Researcher: The target is carbon monoxide dehydrogenase from Chloroflexota, possibly just one domain of it.

Target sequence: MEFNYTYKVNASPEQLWSFVTDIPTVGLCIPGATDVSENEDGTYSGTVKIRVGPVALGLVGKLSVDNRDDNNRTITMTGEGADRKVPGNVRVKISMSVQDTNDSSSELTVNSDANIMGKLGEFGQGIIKRKADGIMKDFGQNLAKRVEA

Starting minibinder: QTFPLNYDLDDPEGRRRFREKAREAWGDDEEGIDGFEALYREYASRGPFTERDKDFLNFLFRLALNQ

Backbone model:
Amino acid sequence: MEFNYTYKVNASPEQLWSFVTDIPTVGLCIPGATDVSENEDGTYSGTVKIRVGPVALGLVGKLSVDNRDDNNRTITMTGEGADRKVPGNVRVKISMSVQDTNDSSSELTVNSDANIMGKLGEFGQGIIKRKADGIMKDFGQNLAKRVEA
Amino acid sequence: QTFPLNYDLDDPEGRRRFREKAREAWGDDEEGIDGFEALYREYASRGPFTERDKDFLNFLFRLALNQ
Repeated sequence: MEFNYTYKVNASPEQLWSFVTDIPTVGLCIPGATDVSENEDGTYSGTVKIRVGPVALGLVGKLSVDNRDDNNRTITMTGEGADRKVPGNVRVKISMSVQDTNDSSSELTVNSDANIMGKLGEFGQGIIKRKADGIMKDFGQNLAKRVEA
Repeated sequence: QTFPLNYDLDDPEGRRRFREKAREAWGDDEEGIDGFEALYREYASRGPFTERDKDFLNFLFRLALNQ
């Protein structure tokens, strides 16, 4: 399942890049994210609270950086997560890139490919897509507020 | 345990009965009831419930009961 988002931000590409590469900080722009921290091995941990219909999920996840290119302002990451009480798990590959657009503006592009294993992933793709779109809309608003402040 | 899938939520009385039935299961969890109502409306808007739709809606209903 693929997801693609683009956010225009009234900040320089340097400011935007510095913000989004601070993984604990940018992670907290995700609504429902808590306890986002860097582990001793350089990976990141956190929890995302998500409601899917009547079900309240607490996804406990781990994220690792696969590649970071400061010259081209691209970063790729692999994440995985699960809820202790819900069968299944999620594995995601994330790419972020920052582009210069105009004077004092820049753009964040987020692409991801998610594998959602279990009955929720098999039968719930429509709900998951709508939920992810809502989360990422809020993420973009939170991101812009933080970067432009 | 299964949730009845025969409510008309565009009818105010149908919505009231739906929410009353959901409260029997989850009590004061208004967020859970709101979430299930939104899910029910989405699936109902696609036409009659398929057997797969019924199974998935009840899968989520049962997961929420176990929280």

Modeller: Every structure and binding outcome here is predicted, not measured.

Researcher: What do F36→L and F56→M do to the binder?

Modeller: They are expected to hurt badly. L36, in helix 2, keeps its contact with the target's P54. In helix 3, F56 lay against the target's L120, F123, G124 and I127, whereas M56 meets K119 and E122, and the binder repositions. Losing that broad aromatic face may matter, though both edits could contribute.

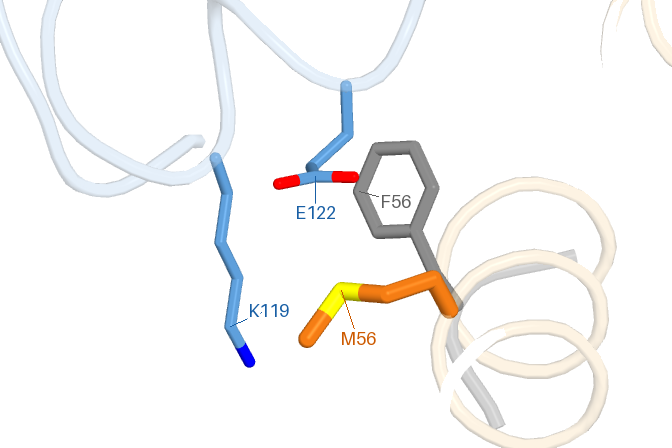
F56→M near the target's K119 and E122, with the old binder overlaid on the new pose, old side chain gray, new orange and target residues blue. Each close-up shows one of several predicted models, with close polar atoms joined by dashes; the text follows the consensus of the predictions, so the two can differ.

Researcher: How about F36→V, R52→I and Q67→L?

Modeller: This mutant is expected to hurt greatly, and no reliable placement emerges. F36 touched the target's P54 and R52 its F123, while terminal Q67 hydrogen-bonded to the backbone of its A56. A leucine side chain cannot make that bond, but the blame can't be apportioned.

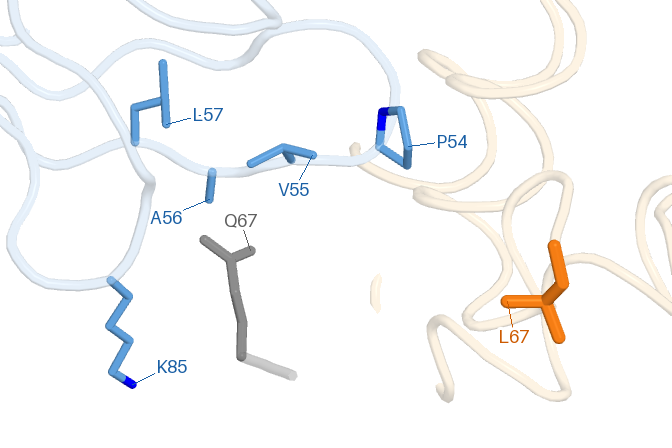
Q67→L overlaid on the earlier pose, near the target's P54, V55, A56 and K85.

Researcher: And D29→E, G32→M and F59→A?

Modeller: Together they are expected to hurt. Loop residue 29 loses its faint touch on the target's R51, and M32, like the glycine, only grazes R51 and P54. Alanine removes the helix 3 ring that rested against the target's K119, plausibly part of the cost.

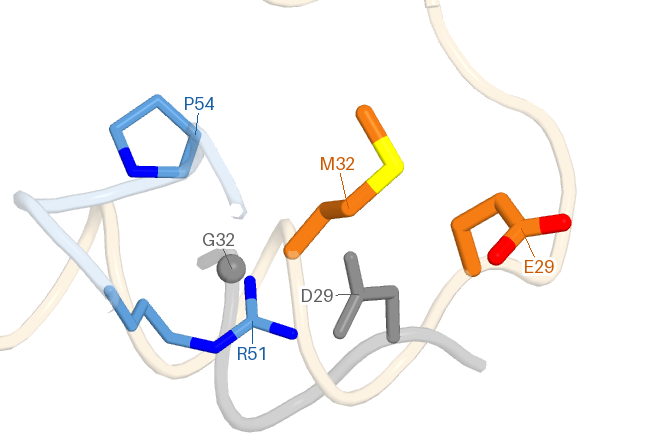
G32→M and D29→E beside the target's R51 and P54.

Researcher: What about D29→L, E31→D and E42→P?

Modeller: Expect them to hurt severely, leaving the binding mode uncertain. The binder's E31 and E42 formed salt bridges with the target's R51 and R130, respectively. Proline removes the latter charge and could distort helix 2, although it is not tested alone.

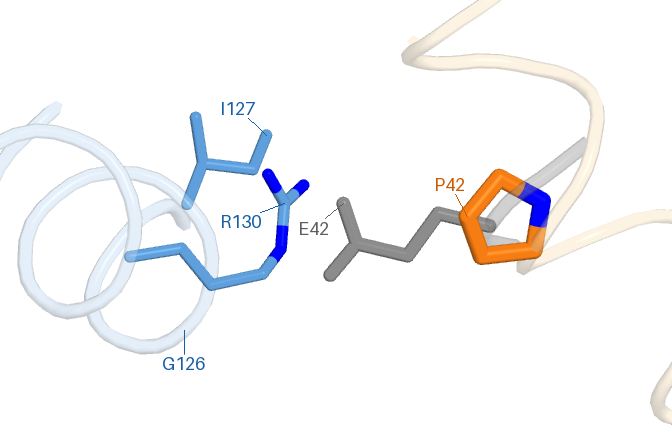
E42→P overlaid on the earlier pose, near the target's G126, I127 and R130.

Researcher: Suppose we take F59→N, L60→F and Q67→W?

Modeller: That is expected to hurt considerably. F60 adds the target's F123 to leucine's contacts with P54 and V55. But small, polar N59 gives up the target's K119, and W67 leans on its V55 in place of the hydrogen bond to A56. Those losses may outweigh the gain.

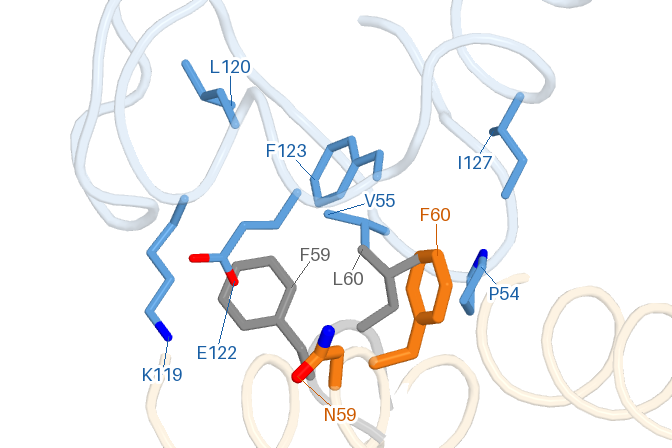
L60→F and F59→N near the target's P54, V55, K119, E122 and F123.

Researcher: What happens with D55→N, F56→L and A64→L?

Modeller: These helix 3 edits are expected to hurt a lot, with no dependable complex. The binder's D55 had no lasting partner. L56 offers less surface than the ring, and L64 might crowd the target's P54 and V55, where alanine fitted.

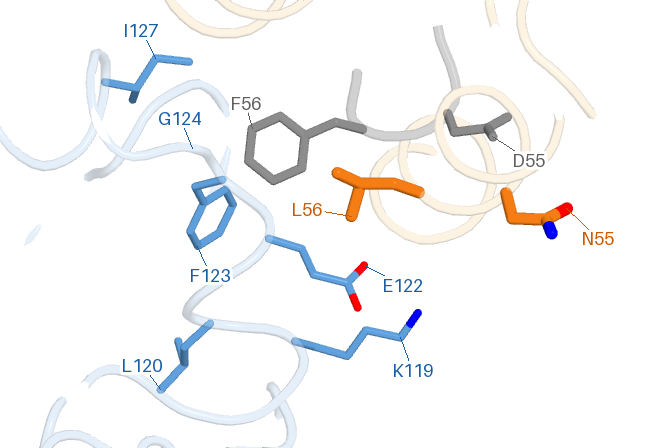
F56→L and D55→N near the target's L120, F123, G124 and I127.

Researcher: And R52→P with L60→F?

Modeller: Little change is expected, so we keep the starting design. P52 loses arginine's contact with the target's F123, which F60 picks up. Phenylalanine seems tolerable at 60, pointing toward the other edits in the earlier mutant containing it.

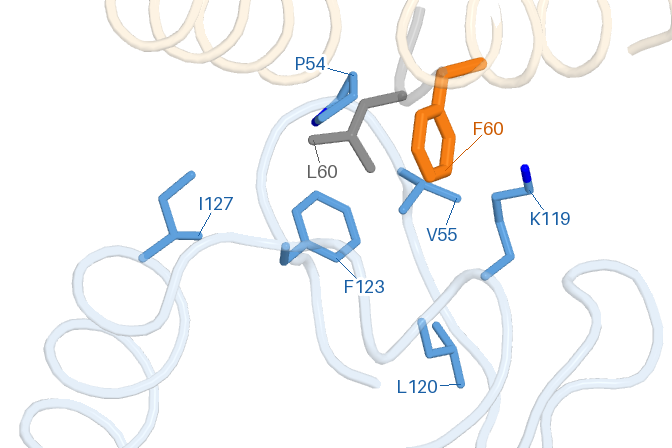
L60→F among the target's P54, V55 and F123.

Researcher: What does F56→M do alone?

Modeller: It is expected to hurt. Methionine touches the target's K119, E122 and F123 but leaves L120, G124 and I127. A flexible chain apparently fits this largely nonpolar patch less well than a flat ring.

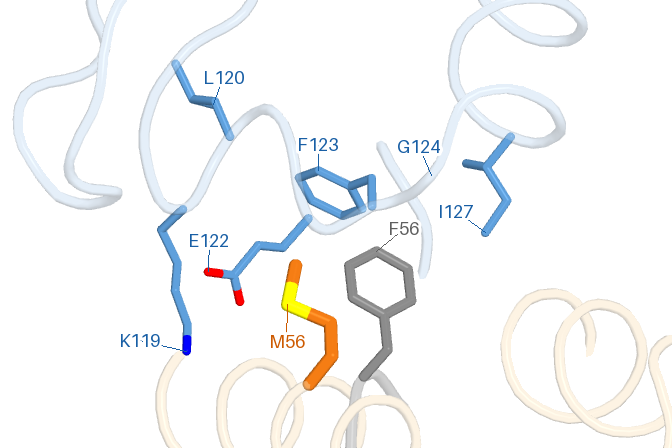
F56→M beside the target's K119, L120, E122, F123, G124 and I127.

Researcher: How do E42→R, L60→K and A64→G fare?

Modeller: They are expected to hurt sharply, and the binder finds no convincing position. Each is suspect: R42 could repel the target's R130, K60 brings charge to its nonpolar P54 and V55, and G64 may loosen helix 3.

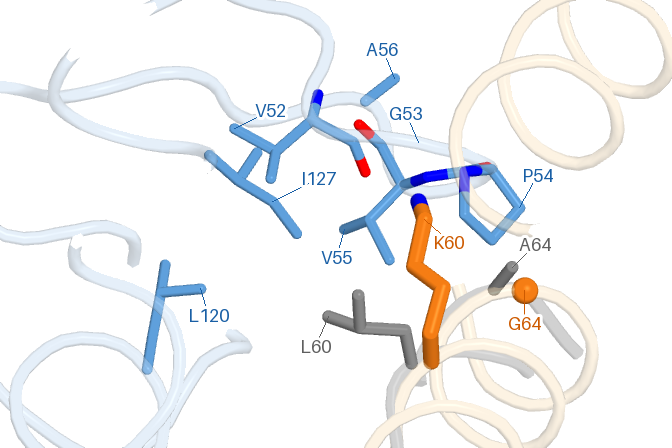
L60→K and A64→G overlaid on the earlier pose, near the target's P54 and V55.

Researcher: What about E31→M and L63→F?

Modeller: The pair is expected to help and becomes the best design so far. M31 still lies along the target's R51, without the salt bridge. In helix 3, L63 only skimmed the target, whereas F63 settles against its K85 and V86. The larger ring may fill that space better, though neither edit is isolated.

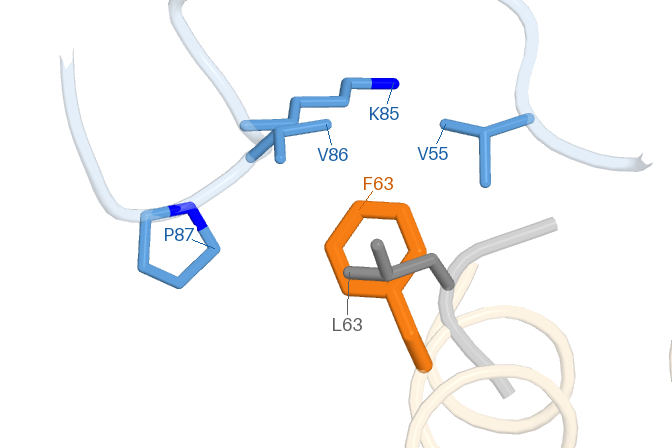
L63→F beside the target's V55, K85, V86 and P87.

Researcher: From there, L39→V?

Modeller: It is expected to hurt. Valine, in helix 2, meets the target's I127 more firmly than leucine did. However, the binder's R52 loses the target's E122 and F123, and F56 loses L120, which may offset that gain.

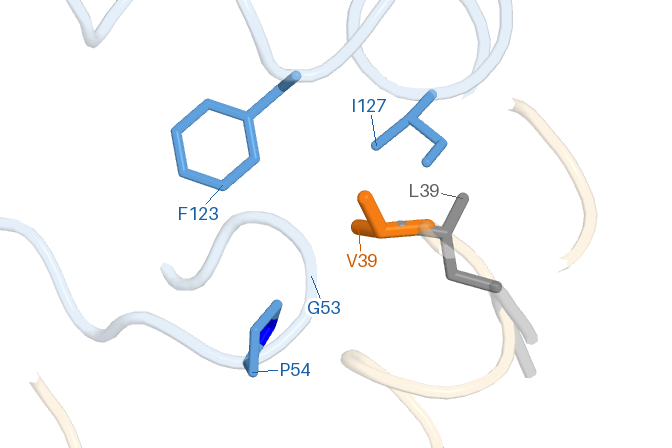
L39→V near the target's G53, P54, F123 and I127.

Researcher: And A38→Y with Y43→F?

Modeller: These too are expected to hurt. Y38 reaches the target's I127 and R130, which alanine did not, while F43 stays peripheral, as the tyrosine was. The binder's E42 loses its salt bridge to R130, one possible reason.

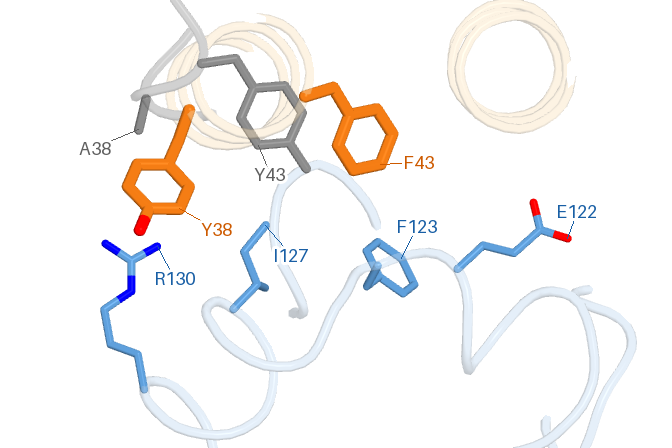
A38→Y and Y43→F near the target's E122, F123, I127 and R130.

Researcher: What of D29→S, G32→N and F63→V?

Modeller: The mutant is expected to hurt heavily, with no trustworthy arrangement. Serine cannot keep the salt bridge D29 now makes with the target's R51, N32 adds bulk near its P54, and V63 may be too short for its K85 and V86.

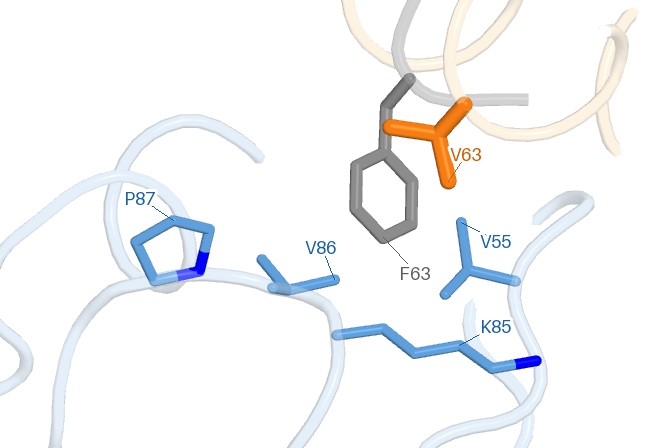
F63→V near the target's V55, K85, V86 and P87.

Researcher: How about G32→A, A38→Y and L39→V?

Modeller: This combination is expected to help, and all three edits enter the best design so far. The binder reseats, with Y38 and V39 against the target's I127. Y38 hydrogen-bonds to the target's R130, and Y43 to its E122 backbone. A32, like glycine, only brushes R51 and P54, but may steady helix 2. Y38 and V39 both appeared in losing mutants, so context seems to matter.

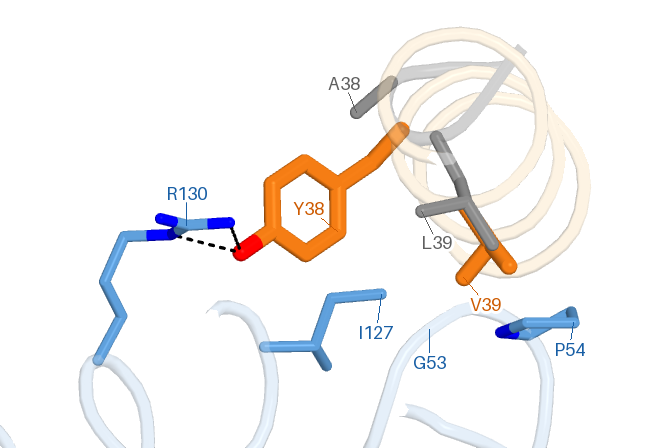
L39→V and A38→Y near the target's G53, P54, I127 and R130.

Researcher: And R52→K?

Modeller: No real difference is expected, so arginine stays. Both positive side chains merely skirt the target's E122.

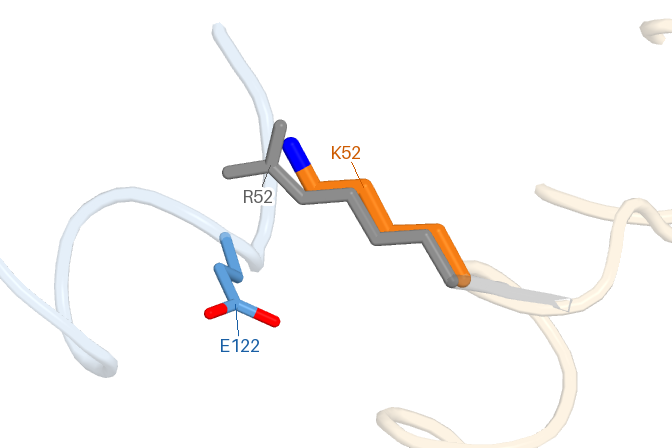
R52→K beside the target's E122.

Researcher: What do Y43→L and A64→K do?

Modeller: They are expected to hurt. Leucine lacks the hydroxyl that bonded to the target's E122 backbone, and long, charged K64 loses alanine's contact with its P54. Neither new residue engages the target, and either could be responsible.

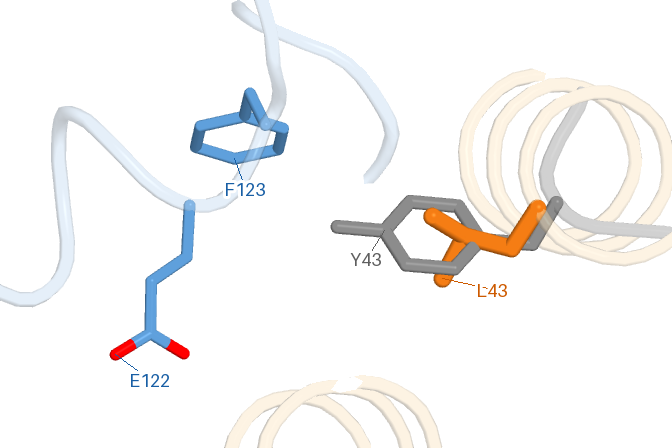
Y43→L near the target's E122 and F123.

Researcher: What about G35→M?

Modeller: That single edit is expected to hurt drastically, and the docking becomes uncertain. G35, in helix 2, passes close to the target's G53 and P54, probably leaving no room for methionine.

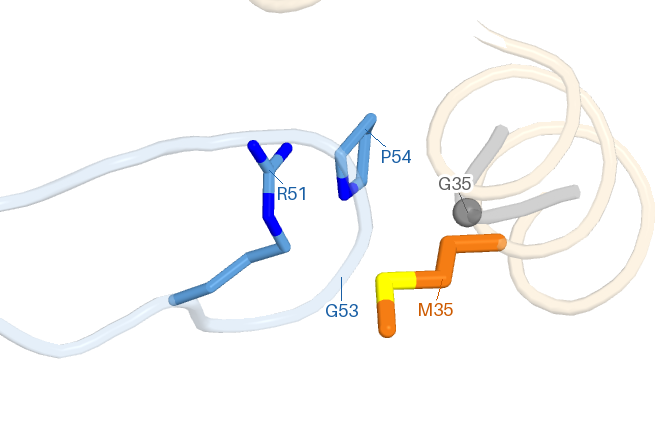
G35→M near the target's R51, G53 and P54.

Researcher: And N58→Q?

Modeller: It is expected to help greatly and is kept. Neither amide holds on to the target, so direct contacts don't explain it. Glutamine generally suits helices better and may stabilize helix 3. Elsewhere, the binder's W26 regains the target's P54, V39 reaches its F123, and Y43 bonds to that residue's backbone.

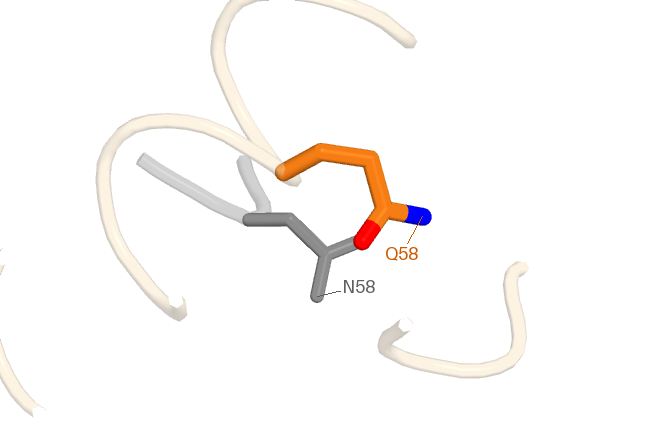
N58→Q, with no target residue close enough to be drawn.

Researcher: Which design is best overall?

Modeller: The one carrying E31→M, G32→A, A38→Y, L39→V, N58→Q and L63→F. It is predicted to bind far better than the start, with a confidently modelled interface.

Final sequence: QTFPLNYDLDDPEGRRRFREKAREAWGDDEMAIDGFEYVYREYASRGPFTERDKDFLQFLFRFALNQ

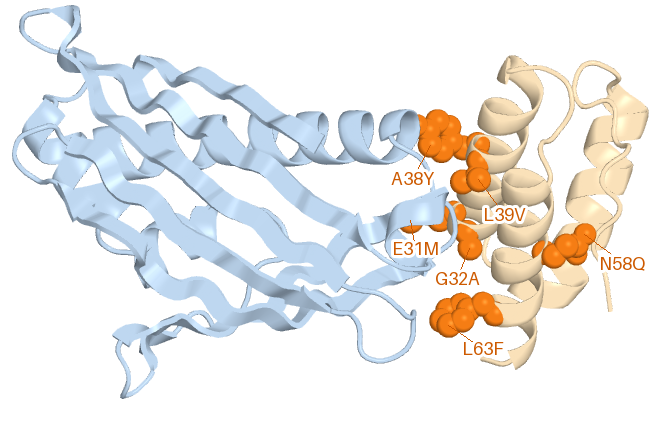
The final complex, with the target pale blue, the binder pale orange and changed side chains as orange spheres.

Researcher: What does this target want from a binder?

Modeller: The predictions favor broad nonpolar contact, with aromatic rings along helix 3. The binder's F56 covers the target's K119, E122 and F123, F59 meets its V86, P87 and K119, and F63 its K85 and V86. The binder's W26, A32, F36 and L60 surround the target's P54, and M31 lies along its R51.

On helix 2, they favor Y38 and V39 together against the target's I127, acidic E42 opposite its R130, and Y43 bonding to the backbone of its E122 and F123. Glutamine is preferred to asparagine at binder position 58, despite making no lasting contact.

The clearest things to avoid are bulk at binder position 35 and methionine replacing the ring at 56. Less certainly, since they came in combined edits, the predictions disfavor shrinking 59 or 63, lysine at 60 or 64, and proline or positive charge at 42.